# Mutating a minibinder against archaeal ribosomal protein S15

The starting design is an 87-residue helical minibinder that lies against helices of the archaeal 30S ribosomal protein S15.

Starting design: MSEEERFYDLLERMLEEEAEEEGIELDEILANDDFRDWVQFLARIILDYIRSGPSNPEEIEEFLDILREVLRDEVAEAREELRRRRQ

Target: MARWKTGKRPSKGRRPPAQPQKRIKKLNESRQVHFKYDLSRILSETDLEEGQKNSLTASLLVISTRRGIAEAKEYLKGKVEDGVIDESLYDKITSLLDRYSKWR

Computed backbone of the complex, before any changes:
Amino acid sequence: MARWKTGKRPSKGRRPPAQPQKRIKKLNESRQVHFKYDLSRILSETDLEEGQKNSLTASLLVISTRRGIAEAKEYLKGKVEDGVIDESLYDKITSLLDRYSKWR
Amino acid sequence: MSEEERFYDLLERMLEEEAEEEGIELDEILANDDFRDWVQFLARIILDYIRSGPSNPEEIEEFLDILREVLRDEVAEAREELRRRRQ
């Protein structure tokens, strides 16, 4: 049994006010449902297979929320270089990431 | 065992592997509320992916590689935070 599933979690996830001055833009987790919906609409206009769309979505959510927007853009740039997505799709998705991001 | 519970077990094993590599007990880092919050958030993303029915081995392996890298980084950060607080 996964130990974290059985516990009650009062969330006090805020970092102390005196955090280091390094700030990283990440996807706003409270808005992730809207991000997923808008991303799904952008991807529906492509000829990508459903598996590719789902994998991109999951990978983008993990990277953008846990590492950052810059890392998500690098992941997408790699997909452009590999020929998986074109630059038009890259531009649309990166604009979406910026729209739903916040400073951490 | 449900598909969801099988997957939570997989995520726990991945976390235990990364904690072992960092030389820390998983229970110690899970005592941190912030760490637990992101693990449960991450688990939701993974469950949504699984429910989408992925079947391409290359795409699945890529996602798992991304997960492993993220888990490694987060466990290492949690270990350093615990070390700093105990100094």
């Amino acid at each position: 049994m996964a130990r974290w599933k059985t516990g009650k979690r009062p969330s006090k996830g805020r970092r102390p006010p005196a955090q280091p001055q390094k700030r990283i833009k990440k996807l706003n987790e409270s808005r992730q449902v809207h991000f997923k919906y808008d991303l799904s609409r952008i991807l529906s206009e492509t000829d990508l297979e459903e598996g590719q769309k789902n994998s991109l979505t999951a990978s983008l959510l993990v990277i953008s929320t846990r590492r950052g927007i810059a890392e998500a853009k690098e992941y997408l740039k790699g997909k452009v270089e590999d020929g998986v997505i074109d630059e038009s799709l890259y531009d649309k998705i990166t604009s979406l990431l910026d729209r739903y991001s916040k400073w951490r | 065992m449900s598909e969801e519970e099988r997957f939570y077990d997989l995520l726990e094993r991945m976390l235990e592997e990364e904690a072992e590599e960092e030389g820390i007990e998983l229970d110690e880092i899970l005592a941190n509320d912030d760490f637990r919050d992101w693990v449960q958030f991450l688990a939701r993303i993974i469950l949504d992916y699984i429910r989408s029915g992925p079947s391409n081995p290359e795409e699945i392996e890529e996602f798992l590689d991304i997960l492993r890298e993220v888990l490694r980084d987060e466990v290492a950060e949690a270990r350093e935070e615990l070390r700093r607080r105990r100094q």

Binder helices 3 and 4 surround target Val62 with Leu42, Ile45, Phe63 and Val70, while their acidic residues pair with target Lys36, Arg66, Arg67 and Lys79. Binder helices 1 to 3 also hold target Trp4.

All structures and binding changes here are computed, not measured. Each mutant is built on the incumbent, the best design so far. Mutated residues are the binder's, and the partners they touch are the target's.

## 1. Asp33Glu, Glu62Asp, Phe63Leu

Asp33 has no stable partner, Glu62 pairs with Lys79, and Phe63 covers Ala58, Ser59 and Val62. For this mutant, predicted binding strength shrinks sharply. No reliable pose emerges, perhaps because the shorter side chains at 62 and 63 fall short of their partners. The starting design stays.

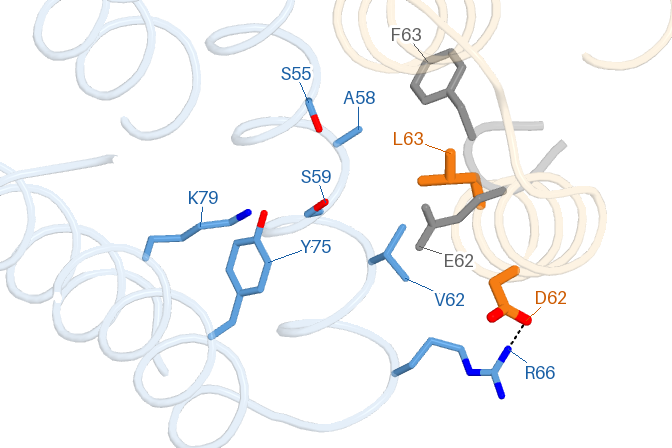
Phe63Leu and Glu62Asp near target Val62 and Lys79, with old side chains gray, new ones orange and target residues blue. Here and below, any dashes link polar atoms that lie close in one sampled model; the text counts only contacts that most of the models share.

## 2. Glu12Leu, Tyr49Phe, Glu74Ile

Glu12 contacts Arg3 and Trp4, Tyr49 lies against Asn54, Ser55 and Ala58, and Glu74 pairs with Arg66. Predicted affinity: compromised. Phe49 keeps its neighbours, but Leu12 detaches and Ile74 only grazes Arg66, which binder Glu77 picks up. The shifted pose sheds Trp4 packing, a possible cause.

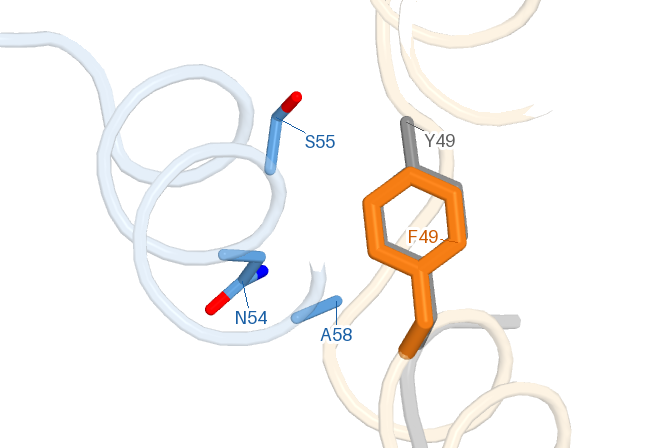
Tyr49Phe beside target Asn54, Ser55 and Ala58.

## 3. Glu12Leu, Phe41Trp, Glu74Ile

Phe41 rests on Glu29, Gln32 and Thr65, while the glutamates pair with Arg3 and Arg66. Were the binder to take on these mutations, the expected result would be a large loss of binding. With no dependable pose, the cause stays open.

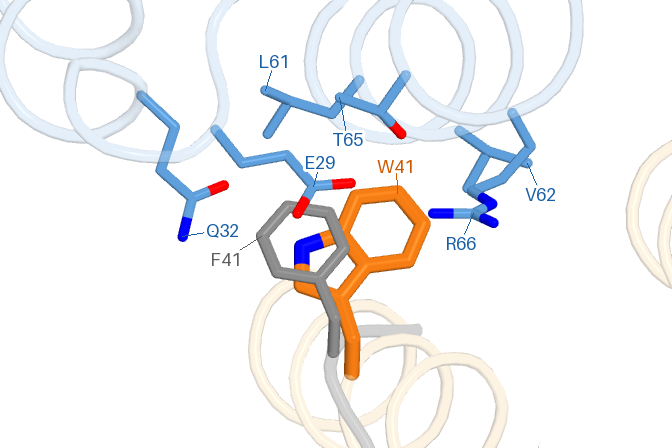
Phe41Trp laid onto the incumbent's pose, near target Glu29, Gln32 and Thr65.

## 4. Leu30Arg, Tyr49Ser, Ser52Gln

Leu30 touches Trp4, Tyr49 spans Asn54, Ser55 and Ala58, and Ser52 meets Asn54. Introduce these mutations and you get a steep predicted decline in binding. The pose moves, Arg30 disengages and Gln52 skims Asn54. Ser49 makes a backbone hydrogen bond with Asn54, probably poor compensation for the missing ring.

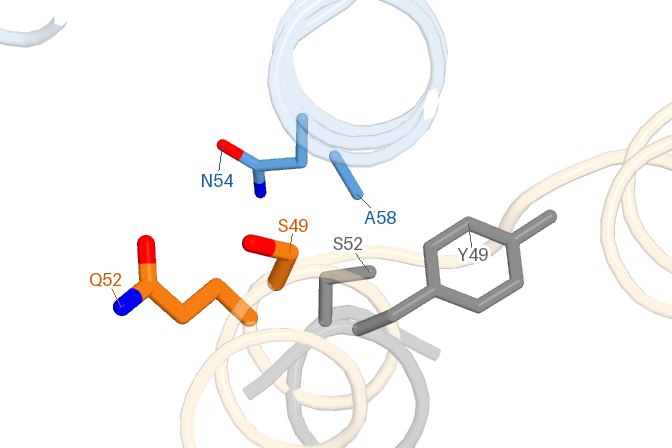
Tyr49Ser and Ser52Gln near target Asn54 and Ala58, with the incumbent laid onto the new pose.

## 5. Asp27Thr, Gln40Glu, Ile45Ala

Only Ile45 has steady partners, Leu61 and Val62. For this mutant, modelled binding strength shrinks. The binder shifts and Ala45 meets Lys36 instead; a methyl group is likely too small for the hydrophobic patch.

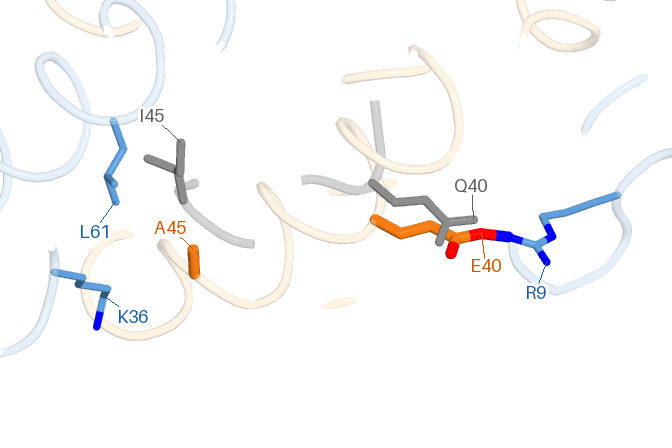
Ile45Ala and Gln40Glu near target Arg9, Lys36 and Leu61, with the incumbent laid onto the new pose.

## 6. Glu5Asp, Phe63Tyr, Glu69Asp

Glu5 is unengaged, Phe63 covers Ala58, Ser59 and Val62, and Glu69 pairs with Arg67. Predicted affinity: severely compromised. The binder cannot be placed reliably. Burying a hydroxyl at 63 may be costly, as may shortening the acid at 69.

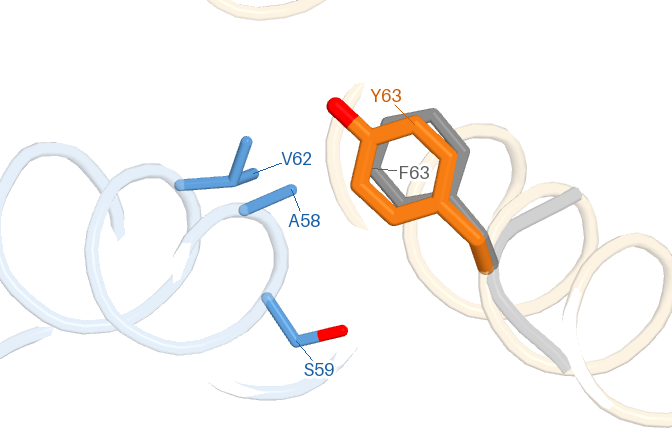
Phe63Tyr beside target Ala58, Ser59 and Val62.

## 7. Leu11Lys, Glu16Asp, Ile45Leu

Leu11 touches Trp4, Glu16 has no steady partner, and Ile45 meets Leu61 and Val62. Were the binder to adopt these, the computed result would be a large loss of binding. Leu45 keeps both partners and adds Ala58, but the pose shifts and binder Lys11, Leu30 and Val39 leave Trp4. The new charge plausibly disrupts that hydrophobic cluster.

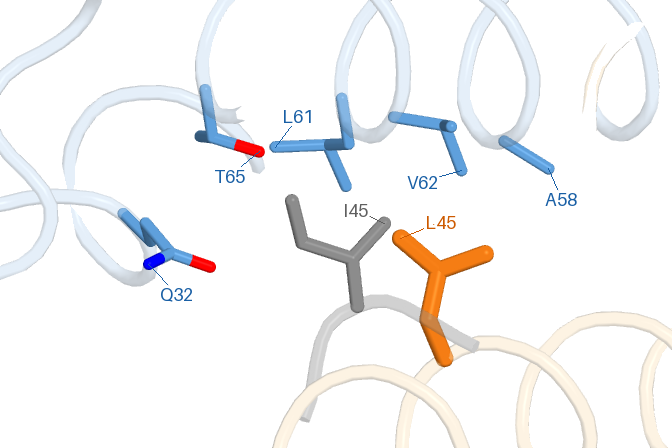
Ile45Leu beside target Ala58, Leu61 and Val62.

## 8. Trp38Asp, Phe41Trp, Ser55Tyr

Trp38 leans on Arg66, Phe41 rests on Glu29, Gln32 and Thr65, and the binder's loop residue Ser55 is unengaged. Introduce these mutations and you get a predicted improvement in binding. This mutant becomes the incumbent.

Asp38 forms a salt bridge with Arg66, despite the like charge of target Glu29 nearby. Trp41 hydrogen-bonds to Gln32 and spreads over Val62, Thr65 and Arg66, while Tyr55 reaches Gly51 and Asn54. Larger rings at 41 and 55 probably bury more surface, but no mutation is isolated, and Trp41 also appears in the unsuccessful mutant 3.

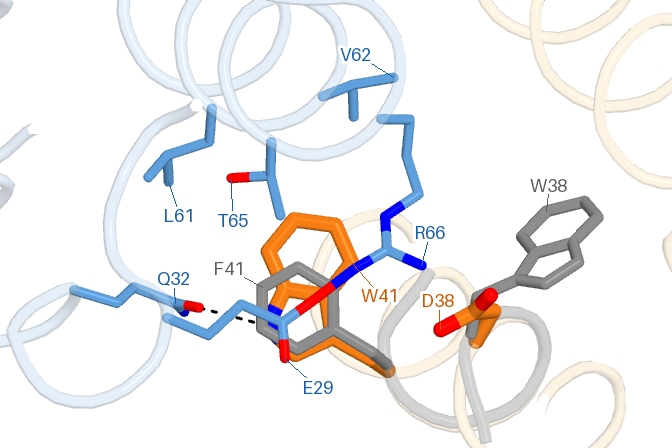
Phe41Trp and Trp38Asp near target Glu29, Gln32, Val62 and Arg66.

## 9. Gln40Val, Phe63His, Leu67Phe

Gln40 now hydrogen-bonds to the Trp4 backbone, Phe63 covers Ala58, Ser59 and Val62, and Leu67 touches Val62. For this mutant, expected binding strength falls greatly. No trustworthy pose results; polar histidine and added bulk may spoil the fit around Val62.

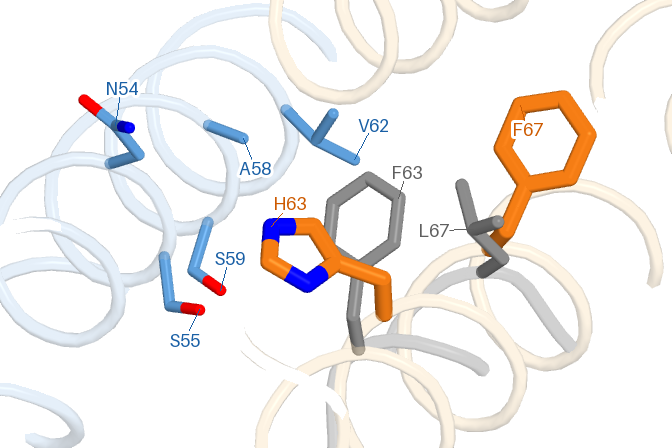
Phe63His and Leu67Phe laid onto the incumbent's pose, near target Ala58, Ser59 and Val62.

## 10. Arg36Ala, Asp37Asn, Phe63Asn

Arg36 is unengaged, Asp37 contacts Pro10 and the Ser11 backbone, and Phe63 covers Ala58, Ser59 and Val62. Predicted affinity: heavily compromised. In a shifted pose, Asn37 keeps only Pro10, and Asn63 hydrogen-bonds to target Ser55 and Ser59. These bonds apparently cannot replace hydrophobic packing.

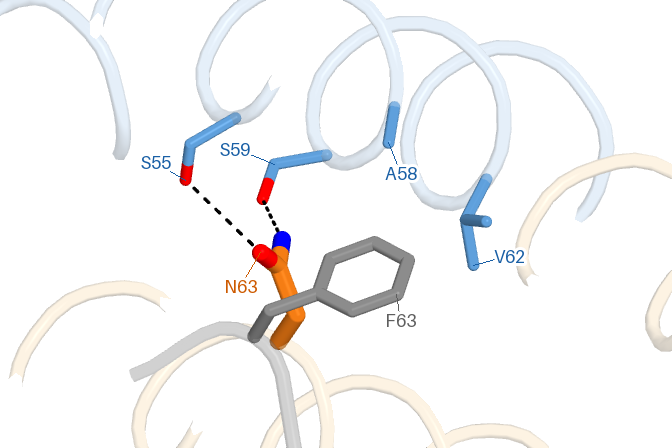
Phe63Asn beside target Ser55, Ser59 and Val62.

## 11. Asp33Asn, Glu62Lys, Val70Ala

Asp33 grazes Ser11, Glu62 pairs with Lys79, and Val70 sits among Val62, Arg66 and Arg67. Were these adopted, the predicted result would be a major loss of binding. Asn33 detaches, Lys62 faces a like charge, and Ala70 scarcely reaches Val62. Repulsion and lost packing probably both contribute.

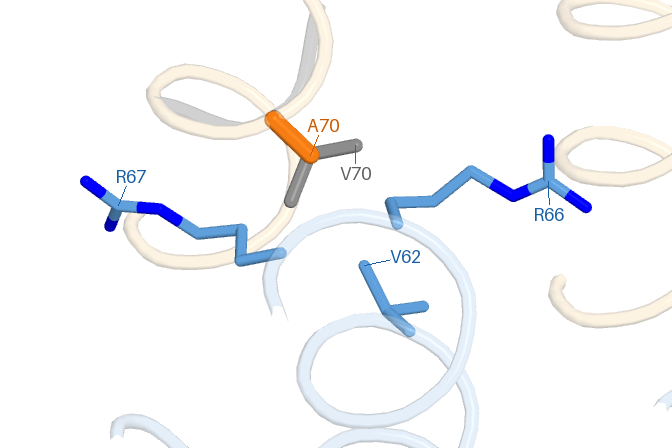
Val70Ala beside target Val62, Arg66 and Arg67.

## 12. Glu12Leu, Asp38Ser, Glu74Ile

Glu12 now only brushes the target's N-terminus, while Asp38 and Glu74 both pair with Arg66. Introduce these mutations and you get a modelled improvement in binding. This is the new incumbent.

Ser38 hydrogen-bonds to Arg66, Ile74 lies against it, and binder Glu77 supplies the salt bridge. In the shifted pose, binder Glu62 gains a hydrogen bond to Tyr75, Leu12 is free, and binder Tyr8 and Leu11 release Trp4. Arginine has a nonpolar stalk and a charged tip, so mixed partners may suit it. Glu12Leu and Glu74Ile also occur in mutants 2 and 3, so any benefit seems to depend on context.

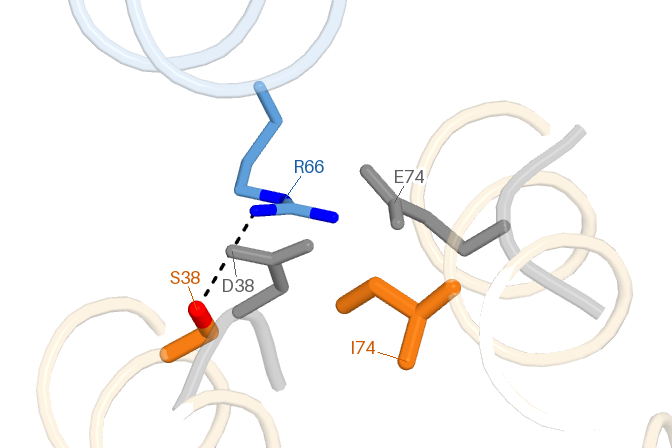
Asp38Ser and Glu74Ile around target Arg66.

## 13. Glu59Trp, Phe63Trp, Ile74Leu

Glu59 contacts Gly51 and the Gln52 backbone, Phe63 covers Ala58 and Val62, and Ile74 touches Arg66. For this mutant, computed binding strength drops sharply. Trp59 moves to target Ser55, Leu56 and Lys79, Trp63 adds a hydrogen bond to Ser59, and Leu74 loses contact. The bulky rings may force the accompanying change of pose.

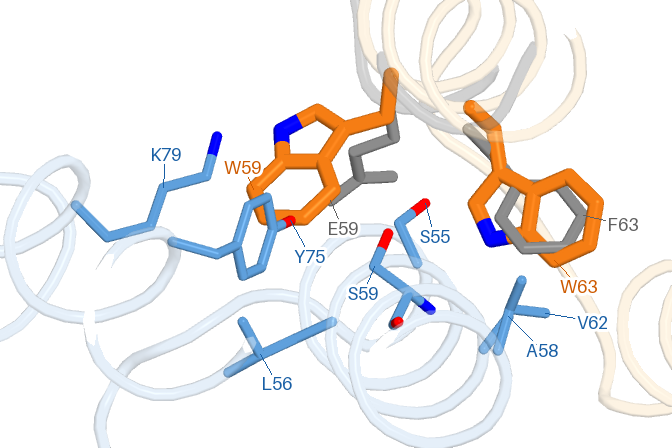
Glu59Trp and Phe63Trp near target Ser55, Ser59 and Lys79, with the incumbent laid onto the new pose.

## 14. Ser52Glu, Glu59Ser, Glu69Lys

Ser52 meets Asn54, Glu59 contacts Gly51 and Gln52, and Glu69 pairs with Arg67. Predicted affinity: greatly compromised. Glu52 gains a salt bridge to Lys36 and Ser59 a backbone hydrogen bond with target Ser55. However, the pose shifts, Lys69 leaves Arg67 and binder Tyr55 loses Gly51 and Asn54, which likely outweighs the gains.

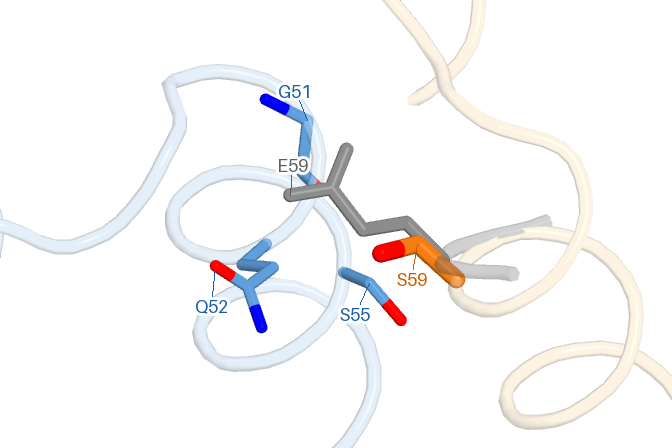
Glu59Ser near target Gly51, Gln52 and Ser55, with the incumbent laid onto the new pose.

## 15. Ser38Trp, Trp41Phe, Glu59Asn

Ser38, Trp41 and Glu59 hydrogen-bond to Arg66, Gln32 and the Gln52 backbone, respectively. Were the binder to take these on, the expected result would be a large loss of binding. The pose moves, with Trp38 against Thr65 and Arg66, Phe41 against Gln32 and Thr65, and Asn59 against target Ser55. The missing hydrogen bonds are a plausible cause.

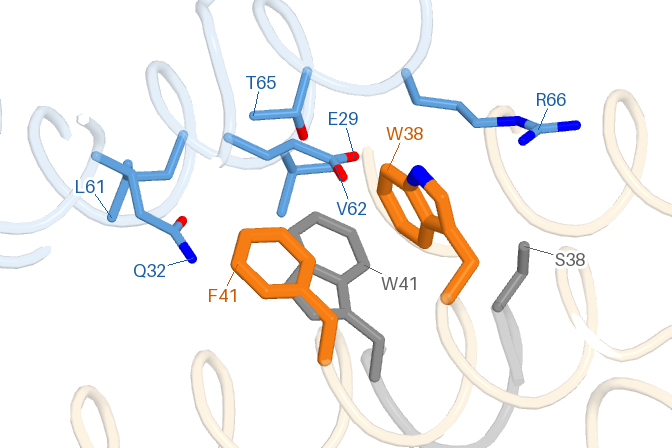
Trp41Phe and Ser38Trp near target Gln32, Thr65 and Arg66.

## 16. Glu69Tyr, Ile74Val, Glu77Ser

Glu69 pairs with Arg67, while Ile74 and Glu77 hold Arg66. Introduce these mutations and you get a steep computed decline in binding. Tyr69 hydrogen-bonds to Arg67 in an altered pose, but Val74 and Ser77 disengage. Removing acids beside these arginines is probably costly.

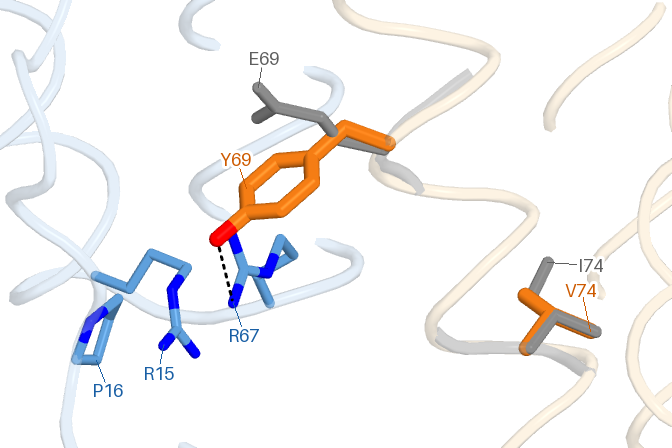
Glu69Tyr and Ile74Val with target Arg15, Pro16 and Arg67, the incumbent laid onto the new pose.

## 17. Trp41Phe, Tyr49Phe, Ile74Met

Trp41 hydrogen-bonds to Gln32 and Tyr49 to target Ser55, while Ile74 touches Arg66. For this mutant, predicted binding strength shrinks greatly. Both phenylalanines still pack but lack the polar groups for those bonds, and Met74 and binder Glu77 lose Arg66. Either loss could be responsible.

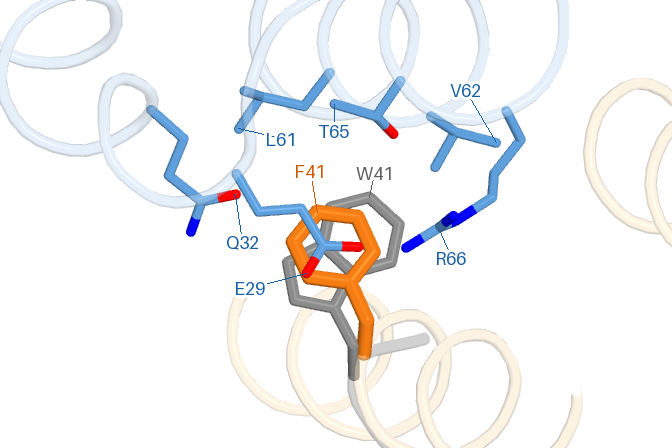
Trp41Phe beside target Gln32, Thr65 and Arg66.

## 18. Ile45Met, Glu59Asp, Glu77Pro

Ile45 touches Val62, Glu59 contacts Gly51 and Gln52, and Glu77 pairs with Arg66. Predicted affinity: severely compromised. The pose shifts and Met45 adds Leu61, but Asp59 merely skims target Ser55. Pro77 gives up the salt bridge and may also distort helix 4.

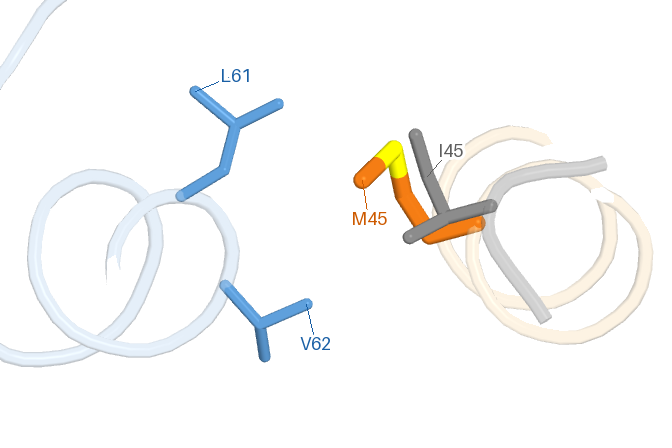
Ile45Met near target Leu61 and Val62, with the incumbent laid onto the new pose.

## The final design

Mutant 12 is the overall best, with a confidently modelled interface and far better predicted binding than the start. It carries Glu12Leu, Trp38Ser, Phe41Trp, Ser55Tyr and Glu74Ile.

Final sequence: MSEEERFYDLLLRMLEEEAEEEGIELDEILANDDFRDSVQWLARIILDYIRSGPYNPEEIEEFLDILREVLRDIVAEAREELRRRRQ

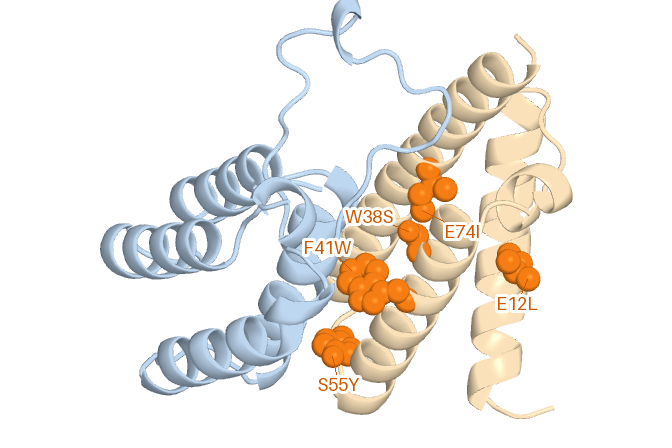
The final complex, with the target pale blue, the binder pale orange and side chains that differ from the start as orange spheres.

## What this target wants

Mutations always come in groups here, so preferences at single positions are inferences. The predictions favor a hydrophobic centre of binder Leu42, Ile45, Phe63 and Val70 around target Val62, with binder Ile66 against target Ile63 and Tyr75. At the edges they favor aromatics: binder Trp41 and Tyr49, which both pack and hydrogen-bond, and Tyr55 in the loop.

They also favor acids at binder 62, 69, 73 and 77, facing target Lys79, Arg67 and Arg66, and a glutamate at 59 long enough to reach the target's Gln52 backbone. Binder Ser38 and Ile74 complete the setting for Arg66.

The predictions argue against replacing Phe63, trimming 45, 49 or 70 to small side chains, stripping the polar groups from the rings at 41 and 49, and placing lysine opposite the target's basic residues.